The target was a HIRAN domain-containing protein from Bacteroidia: MKTKKRHYINFDIAGFSYWEGCEVFNELKIGTELTLNREEDNKFDPYAVAIYYGDAKLGFIPRTANHEISKFLELGHAALFEVRINRITPDAHTENQVGVIVYIKPAQ

The starting design was a 73-residue helical minibinder: GEELAKLSDEELERAIERAFREARRRRASEEELKELFRAFLKFARKQGASESVFERLQRLYLEAIEEARRREQ

Folding the sequences together gives this model.
């Protein structure tokens, strides 16, 4: 039996208006894959995880949802996660414009 | 850009508004609009600007870039 990826968590990108998301907004679609990078030097949140589309920083995983992912990333397990856009609402408040879903991938 | 003076939120919002209004009037390209956005984004972060400045910047940029894209179609 082939093991399927599993839904883990979903959230809205925090701080979207503070970063480069607007420059790439027309490229962002439902299903677009995103990447995660820890910001271990972030003096406001040592668990901070930034979200990227290519070289464009889109914002962060909300503080309420970042602890476990941050720990796995710290230990080099970024490949565990598949991160995709699951909602785009351009007319919403900037904190609610882009929804993200995270899956946990099966081993290998 | 050039070195910029320290500005309040209100002064920064007005500067952004003027810059995008002028860029639209002279039919700035998509590339020029992105460069303008990047410059103000970096400056607003350095100033410690409040969230309203970033929201205003986003809206002005999106209006300008949409207009520029329509011209190229």

The site on the target centered on a helical stretch carrying S17, Y18, W19, E20, C22 and E23, joined by A56 on a strand and D55 and T94 in loops, with W19 itself just outside the helical structure. It offered aromatic rings, a few small side chains and several negative charges. The starting design had no reliable predicted position on the target. All structures and effects described here are computational predictions, and none was checked by experiment.

Round 1 tried Y61H in the binder's third helix, where the tyrosine had no contacts that could be assigned. Predicted affinity was lower, and the variant had no clear binding position either. Histidine is smaller and more polar than tyrosine, but there were no contacts to explain the drop. The starting design remained the current lead.

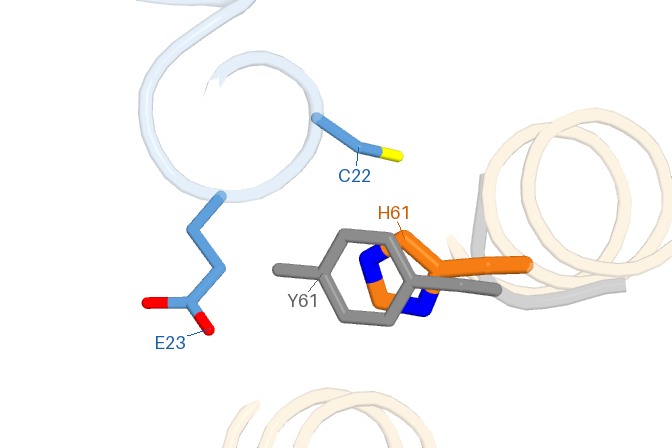
Y61H with target residues C22 and E23, showing the old side chain in gray, the new one in orange and the target in blue. Only one of the repeated predictions is pictured each time, with dashes for its possible hydrogen bonds; the text follows the consensus of the predictions, so the two can differ.

Round 2 made E55L+R59S, replacing two charged residues of the third helix, neither with known partners. Computed binding went up, and the pair became the current lead. The binder now had a defined position, with its L55 resting against target T94 and its S59 making no lasting contact. Leucine may suit threonine's methyl group better than glutamate does, although the two mutations were not separated here.

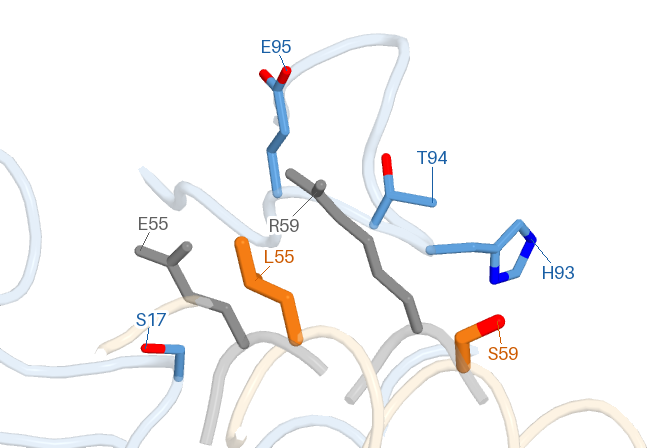
E55L+R59S with target residues S17, H93, T94 and E95.

Round 3 tested R45K in the second helix, where the arginine lay against target W19 and hydrogen-bonded to the backbone of target Y18. Predicted affinity was far lower, and the binder could no longer be placed reliably. Lysine keeps the positive charge, so the loss suggests a need for arginine's flat guanidinium group, which can lie on a ring while donating hydrogen bonds.

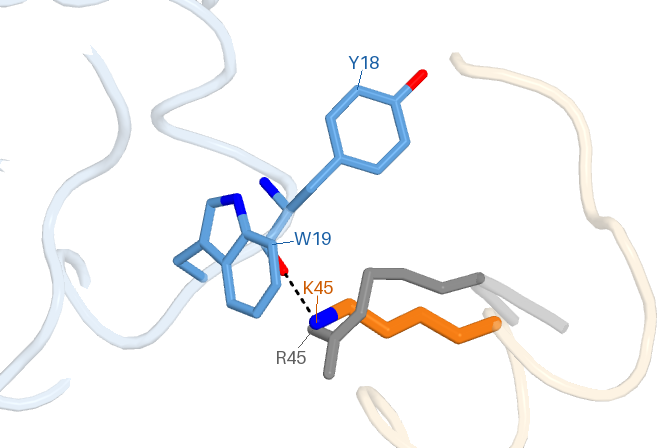
R45K with target residues Y18 and W19.

One helical turn away, round 4 introduced L41E at a leucine that nestled against target W19 and E20. Computed binding went down sharply, leaving no dependable arrangement of the complex. Glutamate probably cost a nonpolar contact with the tryptophan while placing a negative charge beside the target's own E20.

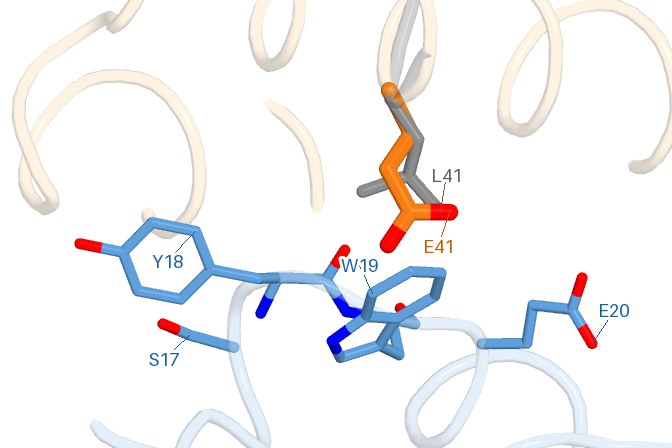
L41E laid onto the earlier design's pose, with target residues S17, Y18, W19 and E20.

In round 5, K34R changed a second-helix lysine that only grazed target E23. Predicted affinity was higher, and the mutation joined the current lead. The arginine made fuller contact with E23, plausibly because its longer reach and broader charged tip suited this acidic part of the site.

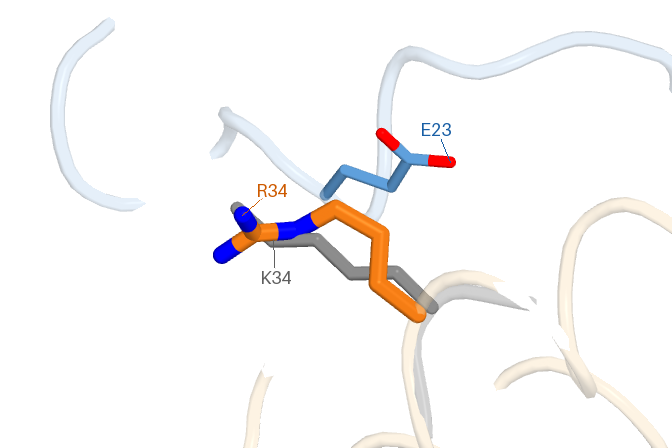
K34R with target residue E23.

Round 6 combined R34N+L62M. The arginine had been touching target E23, and the third-helix leucine touched target C22. Computed binding fell a long way. Binder M62 kept the contact with C22, whereas N34 only brushed E23. That makes the short, neutral asparagine the likelier cause, though the methionine may have contributed.

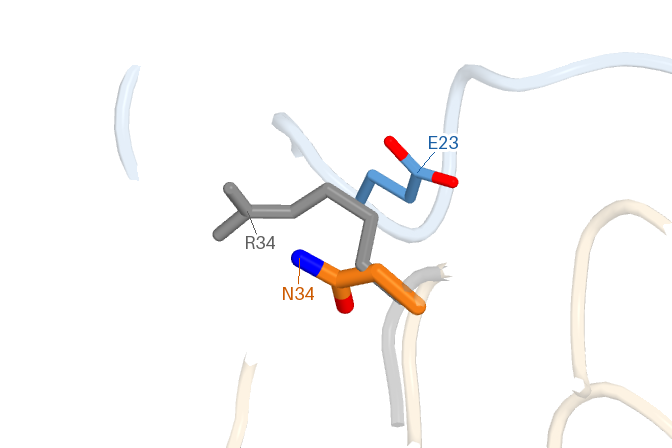
R34N with target residue E23.

Round 7 tried R38L, at a second-helix arginine that pressed against target E20 and E23 and formed salt bridges with both. The result was a much lower predicted affinity, with no settled binding position. Leucine is comfortable in a helix but cannot pair with a carboxylate, so losing those salt bridges was the likely problem.

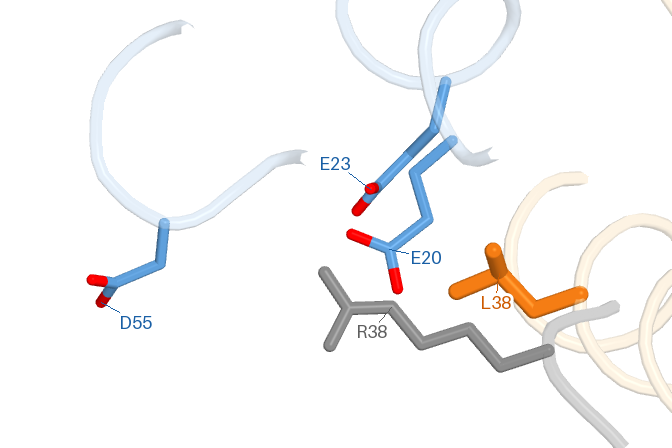
R38L with target residues E20, E23 and D55.

With R34L, round 8 returned to the binder arginine that had gained contact with target E23. Computed binding went down steeply, and the complex lost its defined arrangement. Nonpolar bulk apparently could not stand in for a long, positively charged side chain here.

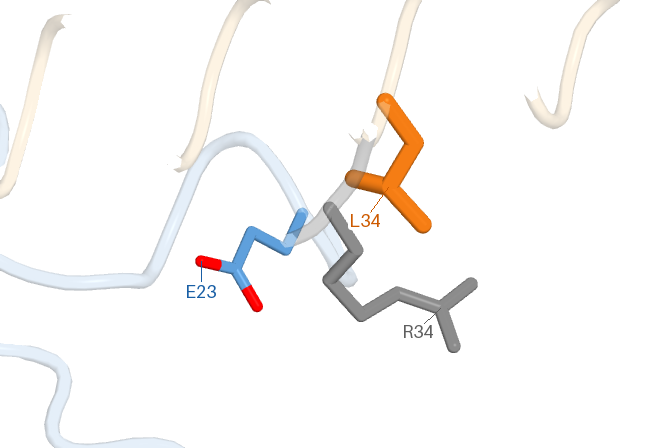
R34L with target residue E23.

Round 9 made R45W, replacing the arginine that met target W19 and the backbone of target Y18. Predicted affinity was far lower, and no trustworthy contacts emerged. A tryptophan could in principle stack on another tryptophan, but its rigid bulk probably could not reproduce the way arginine combined ring contact with a backbone hydrogen bond.

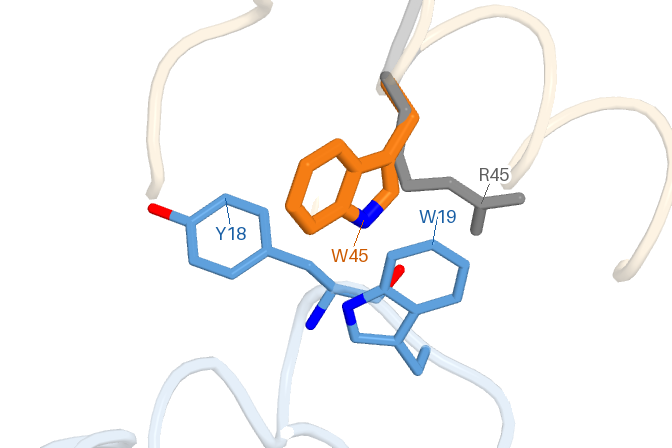
R45W laid onto the earlier design's pose, with target residues Y18 and W19.

Round 10 tested R45W+E51P. In the current lead, R45 still engaged target Y18 and W19, while E51 in the third helix touched target Y18 and T94 and hydrogen-bonded to target H93 and T94. Computed binding dropped heavily, and the binder's placement became uncertain. Proline cannot make glutamate's side-chain hydrogen bonds, but R45W had caused a large loss alone, so the cost of E51P could not be judged.

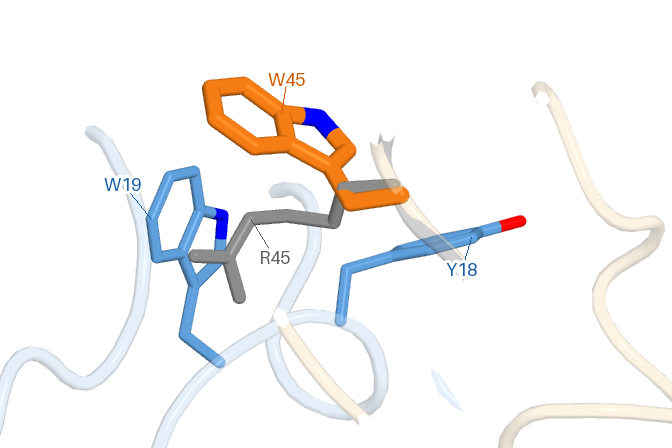
R45W from the double mutant, laid onto the earlier design's pose with target residues Y18 and W19.

In round 11, R38F+L55E changed the arginine bridging target E20 and E23, along with the leucine against target T94. Predicted affinity came out much lower, with no reliable docking position. Together the mutations removed a positive charge and restored a negative one, probably a poor match for an acidic site. The result echoed R38L, though it could not be assigned to either mutation alone.

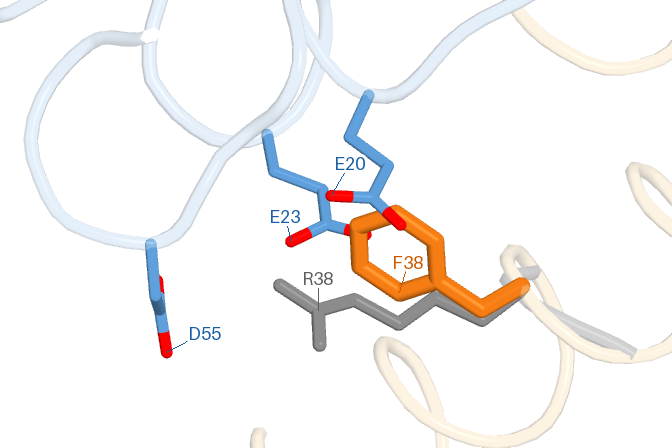
R38F laid onto the earlier design's pose, with target residues E20, E23 and D55.

Round 12 tried R45V+F54I, changing the arginine at target Y18 and W19 and a third-helix phenylalanine that leaned on target S17 and Y18. Computed binding went far down, and the binder had no clear place on the target. Valine likely lacked the reach and hydrogen bonding of arginine, while isoleucine gave up an aromatic contact. Either or both could have mattered.

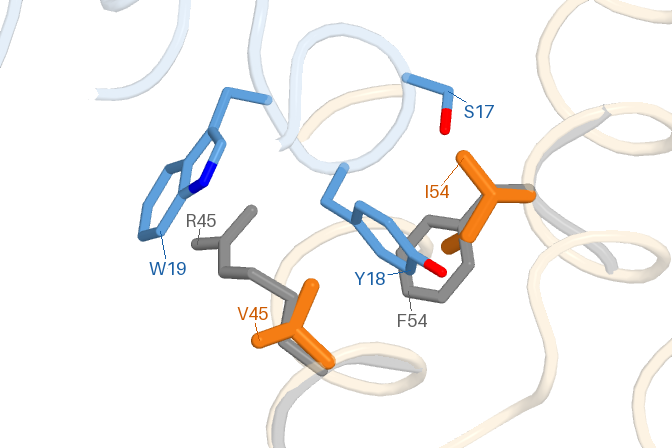
R45V+F54I laid onto the earlier design's pose, with target residues S17, Y18 and W19.

Round 13 introduced A15L+E30R, in the first and second helices, where neither original residue had a persistent target contact. Predicted affinity was higher, and both mutations entered the current lead. The new side chains also stayed out of the interface, but other contacts shifted. Binder R38 gained a hydrogen bond to the backbone of target D55, and target S17 now touched binder E51 instead of F54. Better packing within the binder or a more positive overall charge might have been responsible, but the contacts did not establish a cause.

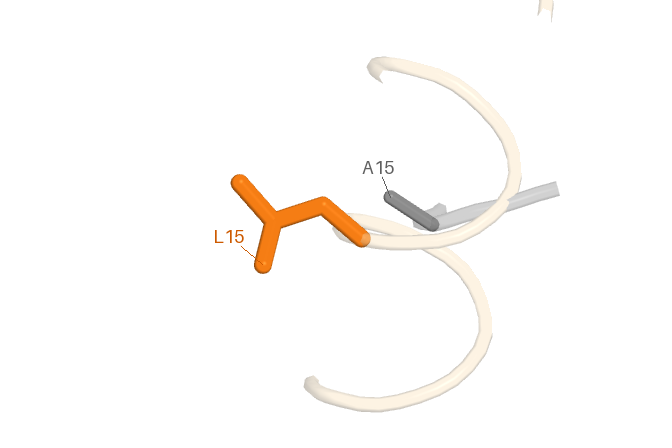
A15L, with no target residue close enough to be drawn.

Round 14 made R34I, at an arginine that by now both touched target E23 and formed a salt bridge with target D55. Computed binding went down sharply, and no dependable complex was predicted. Like asparagine and leucine before it, isoleucine lacks the length and positive charge that this position seemed to need.

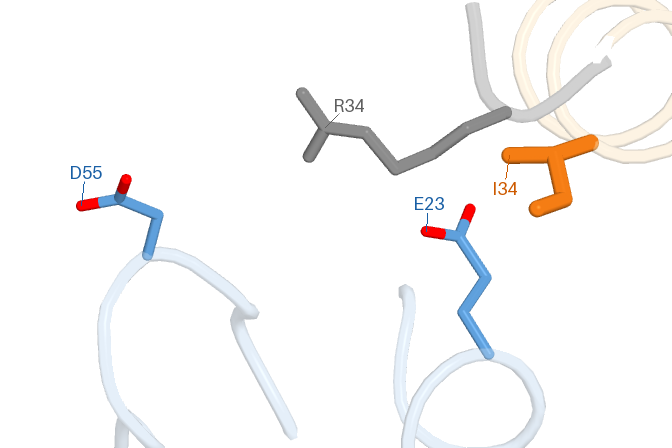
R34I with target residues E23 and D55.

In round 15, E35Q altered a second-helix glutamate with no consistent partner on the target. Predicted affinity rose, and this variant became the current lead. The glutamine had no regular partner either, and binder R38 lost its hydrogen bond to the backbone of target D55, so the contacts did not explain the gain. Removing a negative charge near an acidic site may have eased longer-range repulsion.

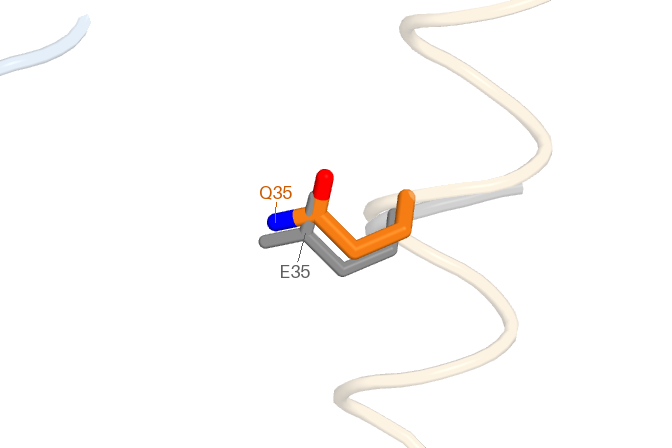
E35Q, with no target residue near enough to be shown.

Round 16 tested E51Q+Y61M in the third helix. The glutamate hydrogen-bonded to target S17 and T94 and lay against S17 and Y18, while the tyrosine covered target C22 and E23. Predicted affinity was far lower, and the binder's position was no longer well defined. Glutamine may have disturbed the hydrogen bonds, or methionine may have been a poor substitute for the broad ring, but the pair did not distinguish these possibilities.

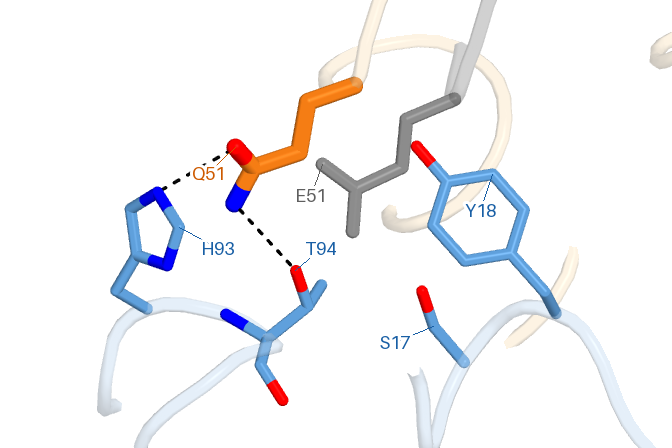
E51Q with target residues S17, Y18, H93 and T94.

The best design overall was the one from round 15, carrying A15L+E30R+K34R+E35Q+E55L+R59S. Its predicted affinity was far higher than that of the starting design, and its interface was modeled with confidence.

Its sequence was: GEELAKLSDEELERLIERAFREARRRRASREELRQLFRAFLKFARKQGASESVFLRLQSLYLEAIEEARRREQ

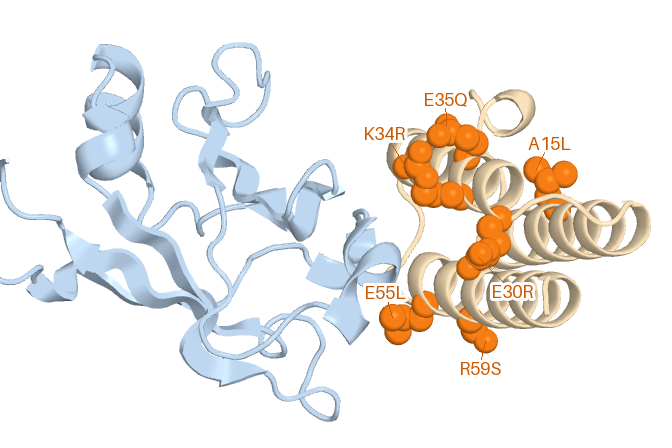
The whole final complex, with the target in pale blue, the binder in pale orange and the side chains that differ from the start as orange spheres.

Against this target, the predictions favored a binder that presented a row of arginines along its second helix. In the final design, R38 formed salt bridges with target E20, E23 and D55, while R34 touched E23 and paired with D55. R45 lay against target W19 and hydrogen-bonded to the backbone of target Y18. Charge alone seemed insufficient, since arginine outperformed lysine at both 34 and 45. Between these arginines sat nonpolar side chains, with L41 against target W19 and E20, and F37, which was never varied, against target C22 and E23.

The third helix supplied rings and hydrogen bonds. Binder F54 met target Y18, Y61 met target C22 and E23, E51 bonded to target S17 and T94, and Q58 bonded to the backbone of target S17 while touching C22. The case for these exact side chains was less direct, because Q58 was never mutated, E51 and F54 changed only in pairs, and only Y61 was tested alone.

Overall, the predictions favored keeping that face intact and trimming negative charge around it, since three of the four gains included the removal of a binder glutamate, at position 30, 35 or 55. They argued against putting an acid at binder position 41, and against trading the interface arginines for shorter, nonpolar or aromatic side chains.